Shaping a nanobody against a bacterial DUF3237 protein

We start with a 118-residue nanobody, modelled with all three binding loops against the strands and nearby loops of our target, a bacterial DUF3237 domain-containing protein. Nothing here was measured: the structures and the effects on binding are all computational predictions.

Target sequence: MALGELINEETGTITGVRVLPATAEGANYEVCLRAEGSLRGSNYVTNWTYTQVERKDGTIYGHGDGVCKTECGQTLYLKGAGAAKAVTEDGVVYYKVINHWYTESEKFADLNGAAMAGDYDVNADGTTIAKMWILE

Starting nanobody: QVQLVESGGGLVRPGGSLRLSCAASGSPIALYAMGWYRQAPGKQRELVARIVDDSDINYADSVKGRFTISRDNAKNAVYLQMNSLKPEDTAVYYCNAERLLGRRGDYWGQGTQVTVSS

Co-folded model of the target and the binder:
Amino acid sequence: MALGELINEETGTITGVRVLPATAEGANYEVCLRAEGSLRGSNYVTNWTYTQVERKDGTIYGHGDGVCKTECGQTLYLKGAGAAKAVTEDGVVYYKVINHWYTESEKFADLNGAAMAGDYDVNADGTTIAKMWILE
Amino acid sequence: QVQLVESGGGLVRPGGSLRLSCAASGSPIALYAMGWYRQAPGKQRELVARIVDDSDINYADSVKGRFTISRDNAKNAVYLQMNSLKPEDTAVYYCNAERLLGRRGDYWGQGTQVTVSS
Repeated sequence: MALGELINEETGTITGVRVLPATAEGANYEVCLRAEGSLRGSNYVTNWTYTQVERKDGTIYGHGDGVCKTECGQTLYLKGAGAAKAVTEDGVVYYKVINHWYTESEKFADLNGAAMAGDYDVNADGTTIAKMWILE
Repeated sequence: QVQLVESGGGLVRPGGSLRLSCAASGSPIALYAMGWYRQAPGKQRELVARIVDDSDINYADSVKGRFTISRDNAKNAVYLQMNSLKPEDTAVYYCNAERLLGRRGDYWGQGTQVTVSS
């Protein structure tokens, strides 16, 4: 298994946080994210809702769903999950993530069934940066 | 780091109304649970109202039905509408931001004086 094509890059902002009932592992949040980026040259906006569990040992697990809308009129659906070490001294969370797309778009249909791995960084001010590669 | 500046305090007669505002800068309040606390001379600081989102709001019993907390994440501001004010509401009112997600921390404004007197 290797990293293939860099499929998308994006920046975003956390737009909301809800506190969920704590889990046996620790604190539990629902997070809303709005991100903008480029998918193979097409600009897009993606909206995610994901759960973030902050474990007692400081490690973090998250998973959720997104909807991506491109300026060229295509809709893509996302499912993703990730894990991170403890938040850094500077307040950054460095997730490693796996995402999967589904789309009825003929333009992007080759993404159906593909797995993607990448980085999702959450800065202390709530800005985000993500980069994703197709797994081969 | 979020910075908080309160405004809207003043002198009002019993039964009157005031609206407090808390302007936030340096960080989006979307990352925080927001609240209003108050402290009368010689007393401990006490919670007045706390809001995480529209479905997660808590009030002190002494203010329920009279005070309303709200937040506007787009304007980076929090408000406290205070109606039917009583002399026992006299205090310095503080805006509070409690960081959610990862790194914990509480941040406080300088406070605004509310005086309810005949």

Numbering is sequential along each chain, not by an antibody scheme. In the binder's CDR1, Pro28, Ala30 and Leu31 cover target Ile14, Thr15, Asp125 and Gly126. In CDR2, Asp53 forms a salt bridge with target Arg18. In CDR3, Leu100 and Leu101 lie on a hydrophobic patch of target Val17, Val19, Tyr29 and Val31. Every mutation is in the binder, and each variant is made from and compared with the baseline, the best design so far.

We begin with Leu101 to Ile and Arg103 to Pro, which are predicted to improve binding greatly. Ile101 keeps leucine's partners, target Val17, Tyr29 and Val31. Arg103's backbone-directed hydrogen bond to target Glu89 goes, and proline instead packs against target Val87, Gly91 and Ala124. Binder Leu100 gains a backbone hydrogen bond to target Tyr29 but leaves Val19, and binder Gly102 loses its bond to target Glu54. Proline may suit this nonpolar spot and stiffen the loop, though either mutation could contribute. This becomes the baseline.

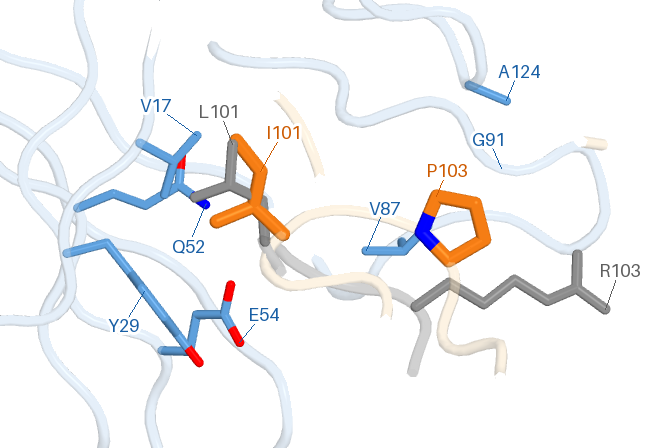
Leu101 to Ile and Arg103 to Pro, with old side chains gray, new ones orange, and target residues including Val17, Tyr29 and Val87 blue. In every panel, a dashed line is a polar contact in that particular model; the discussion ignores those that don't recur across predictions.

Leu100 to Ile with Arg104 to Gly is predicted to be strongly deleterious. Ile100 still touches target Val17 and Tyr29, but without the backbone hydrogen bond, and glycine cannot replace Arg104's salt bridge to target Glu54. Neighbouring contacts with target Val31 and Ala124 also disappear, suggesting a loop that sits less well.

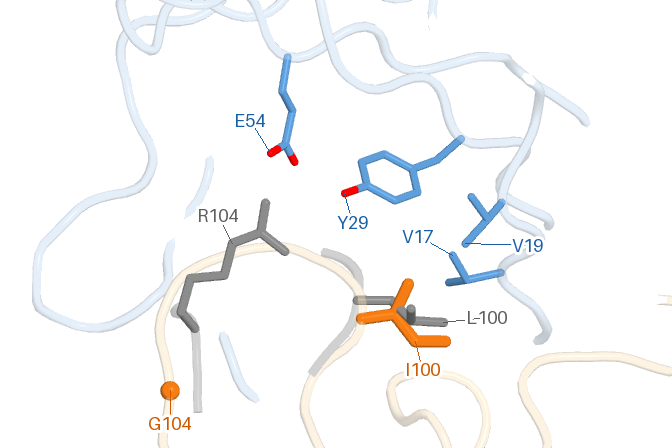
Leu100 to Ile and Arg104 to Gly, beside target Val17, Tyr29 and Glu54.

Next come Arg99 to Tyr and Gly102 to Val, predicted to impair binding severely. In the baseline, Arg99 hydrogen-bonds to the backbone of target Ala124, while Gly102 grazes target Glu54 and Val87. The variant cannot be placed reliably, so a lost bond or a crowded turn is only conjecture.

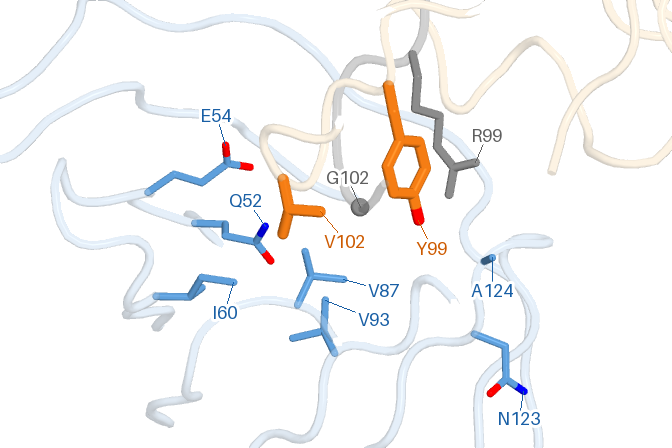
Arg99 to Tyr and Gly102 to Val, with target Glu54, Val87 and Ala124.

In CDR2, Val52 to Ala plus Asp53 to Leu is predicted to be very harmful. Position 52 shifts from target Val19 to Arg18, and Leu53 spreads over target Gly16, Val17, Arg18 and Cys32. Binder Asp56 and Leu100 also close in on that arginine, but its salt bridge is gone. Surrounding a charge while removing its partner may be the cost.

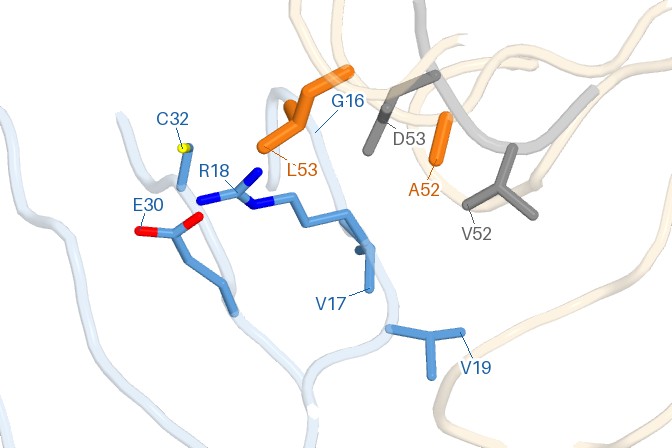
Val52 to Ala and Asp53 to Leu, near target Arg18, Val19 and Cys32.

For Asp53 to Trp with Ile101 to His, the prediction is strongly deleterious. No dependable bound structure emerges. Plausibly, tryptophan cannot replace the salt bridge to target Arg18, and histidine is too polar for target Val17, Tyr29 and Val31.

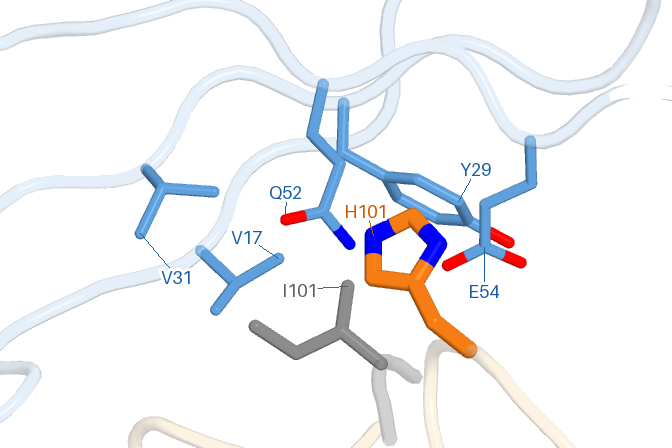
Ile101 to His, laid onto the baseline's pose, with target Val17, Tyr29 and Val31.

Pro28 to Tyr and Leu100 to Lys are predicted to impair binding greatly. Proline rests on target Asp125 in the baseline, and leucine on target Val17 and Tyr29. The new contacts are uncertain, but bulk at the first site or charge at the second could be responsible.

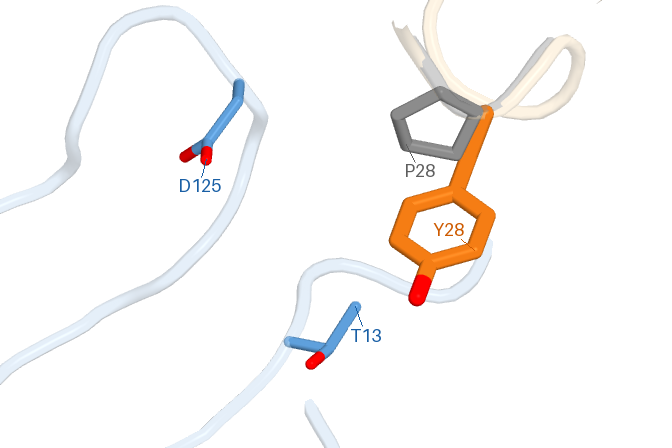
Pro28 to Tyr, laid onto the baseline's pose, near target Thr13 and Asp125.

Changing Arg99 to Ile and Arg104 to Ser is predicted to be very harmful. We get no trustworthy arrangement of the complex, perhaps because two polar links go at once, to the backbone of target Ala124 and to target Glu54.

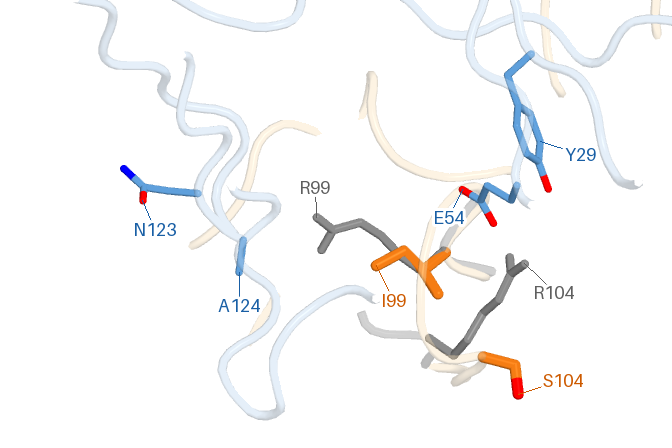
Arg99 to Ile and Arg104 to Ser, with target Glu54 and Ala124.

Now take Pro28 to Thr with Ser55 to Asp, which is predicted to be beneficial. Where proline leans on target Asp125, Thr28 makes a backbone-to-backbone hydrogen bond with it and touches target Thr13. Unlike proline, threonine has a backbone NH to donate. Asp55 turns a glancing contact with target Arg18 into a salt bridge. Binder Ala30 also reaches target Ile14, and framework Asn73 bonds to the backbone of target Thr15, although Pro103 leaves target Ala124. Either mutation could explain the gain, and both enter the baseline.

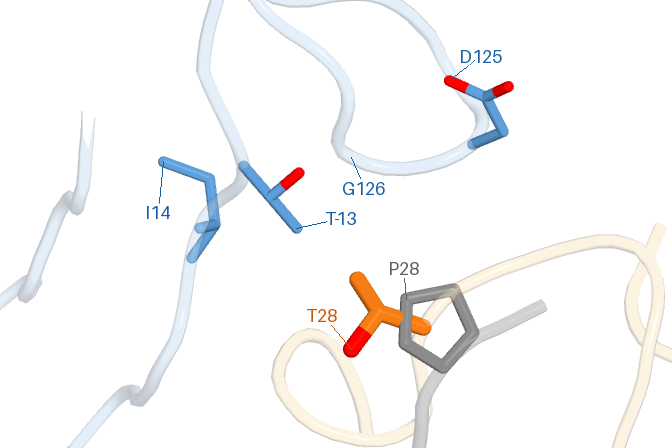
Pro28 to Thr, among target Thr13, Ile14, Asp125 and Gly126.

Thr28 to Ile together with Pro103 to Arg is predicted to be strongly deleterious. Ile28 touches target Thr13, Ile14 and Gly126 but lacks the backbone bond to Asp125. Arg103 trades target Gly91 for hydrogen bonds to the backbones of Thr88 and Glu89, and binder Ile101 loses target Val31. The new contacts apparently do not make up for the old.

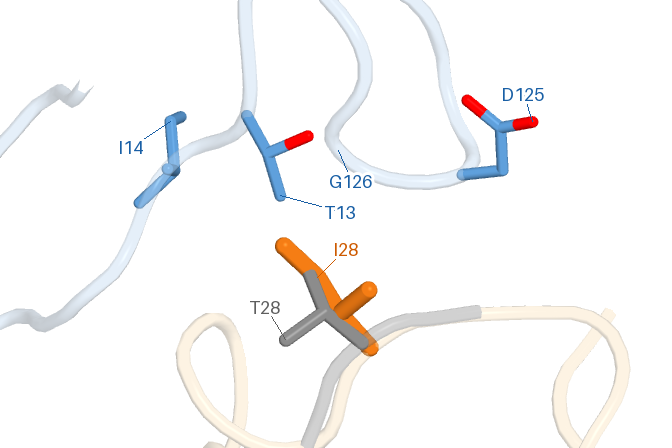
Thr28 to Ile, with target Thr13, Ile14, Asp125 and Gly126.

With Leu31 to Val and Asp53 to Ser, the variant is predicted to improve binding. Val31 keeps target Ile14 and gives up Gly126, which binder Thr28 picks up. Ser53 only brushes target Val17 and Arg18, but binder Asp55 still supplies a salt bridge, and Pro103 now reaches target Val87 and Ala124 again. Smaller side chains may let the loops settle better. We carry both forward as the baseline.

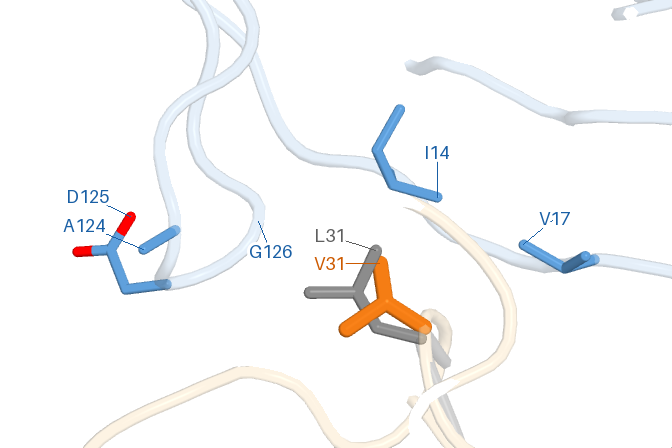
Leu31 to Val, near target Ile14, Asp125 and Gly126.

Asp55 to Glu and Leu100 to Tyr are predicted to be very harmful. The variant's placement is unresolved. Glutamate keeps the charge but may have the wrong reach for target Arg18, and tyrosine may be too large beside target Val17.

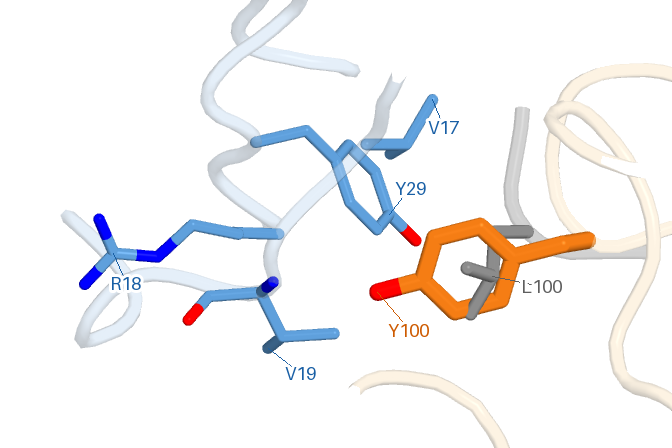
Leu100 to Tyr, with target Val17, Arg18, Val19 and Tyr29.

Combining Thr28 to Asp with Pro103 to Arg is predicted to impair binding severely. Without a reliable structure, we can only infer that Asp28 may repel target Asp125, and that arginine forfeits proline's fit against target Val87, Gly91 and Ala124.

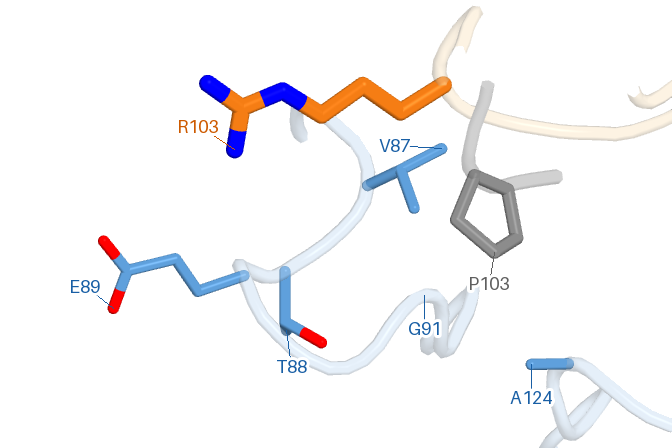
Pro103 to Arg, near target Val87, Glu89, Gly91 and Ala124.

Ile101 to Leu and Pro103 to Arg restore the starting CDR3, and this is predicted to be deleterious. Leu101 keeps the same hydrophobic partners, while Arg103 leaves target Val87, Gly91 and Ala124 for Glu89. Binder Leu100 gains packing on target Tyr29, and Gly102 recovers its bond to target Glu54. Extra hydrogen bonds seem a poor exchange for proline's fit, though position 101 may matter too.

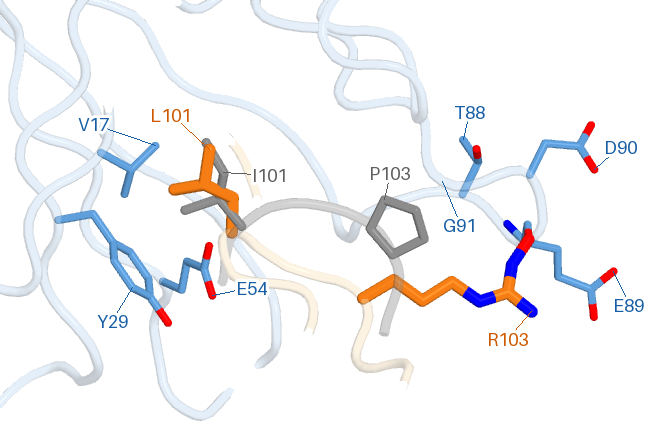
Ile101 to Leu and Pro103 to Arg, with target Val17, Tyr29, Glu54 and Glu89.

For Val31 to Thr plus Leu100 to Trp, we get a strongly deleterious prediction. No bound arrangement is convincing. Threonine would bring a hydroxyl to hydrophobic target Ile14, and tryptophan may overfill leucine's place by target Val17.

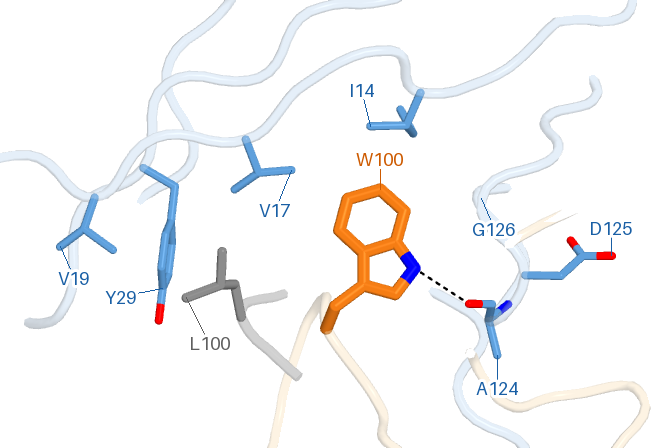
Leu100 to Trp, among target Ile14, Val17, Val19 and Tyr29.

Asp55 to Ser with Leu100 to Lys is predicted to impair binding greatly. The new contacts cannot be read with confidence. With serine at both 53 and 55, neither offers target Arg18 a countercharge, and lysine probably suits target Val17 poorly.

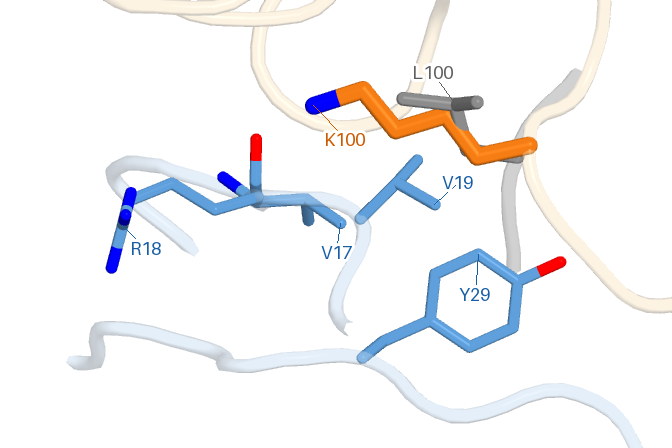
Leu100 to Lys, laid onto the baseline's pose, with target Val17, Arg18 and Tyr29.

Ala30 to Leu and Ser53 to Trp are predicted to be very harmful. In the baseline, alanine lies against target Ile14 and Thr15, and serine skims target Val17 and Arg18. The variant finds no clear position, possibly because there is little room against these strands.

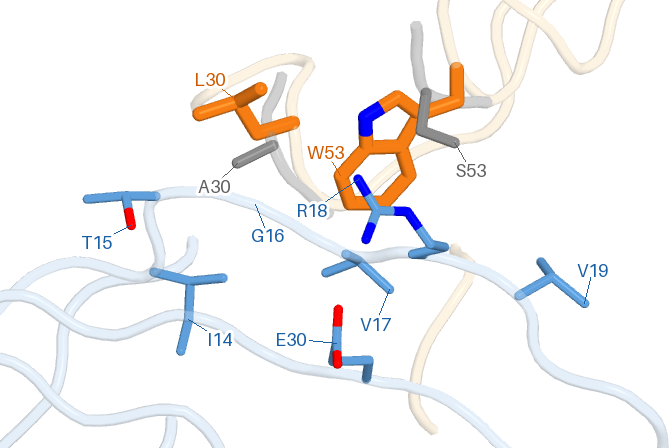
Ala30 to Leu and Ser53 to Trp, along target Ile14, Thr15, Val17 and Arg18.

The best design overall carries Pro28 to Thr, Leu31 to Val, Asp53 to Ser, Ser55 to Asp, Leu101 to Ile and Arg103 to Pro. It is predicted to bind far better than the start, with a confidently modelled interface.

Final nanobody: QVQLVESGGGLVRPGGSLRLSCAASGSTIAVYAMGWYRQAPGKQRELVARIVSDDDINYADSVKGRFTISRDNAKNAVYLQMNSLKPEDTAVYYCNAERLIGPRGDYWGQGTQVTVSS

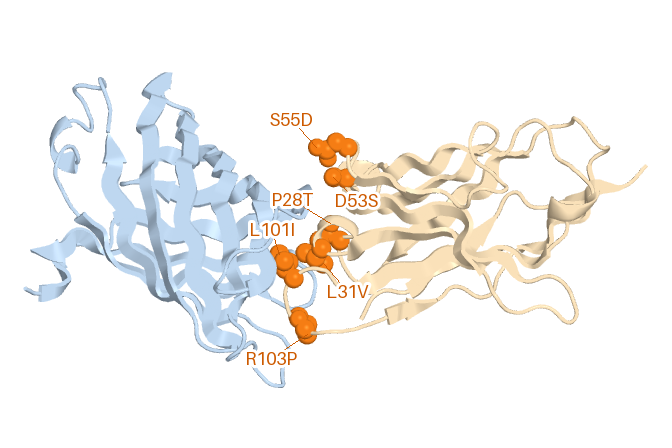
The whole final complex, with the target pale blue, the binder pale orange, and side chains that differ from the start as orange spheres.

So what does this target want? Because the mutations come in pairs, lessons about single positions remain inferences. In CDR3, the predictions favor aliphatic Leu100 and Ile101 at target Val17, Tyr29 and Val31, Pro103 against target Val87, Gly91 and Ala124, and Arg99 bonded to that alanine's backbone. In CDR1, they favor compact residues: Ser27 and Thr28 bonding to the backbone of target Asp125, and Ala30 and Val31 over target Ile14, with framework Asn73 reaching target Thr15. In CDR2, they favor an acidic partner for target Arg18, here Asp55, alongside a small residue at 53. They disfavor variants that put bulk at binder positions 30 or 53, bring charged or aromatic side chains to 100 or 101, remove Arg99 or Arg104, or give up Thr28 or Pro103.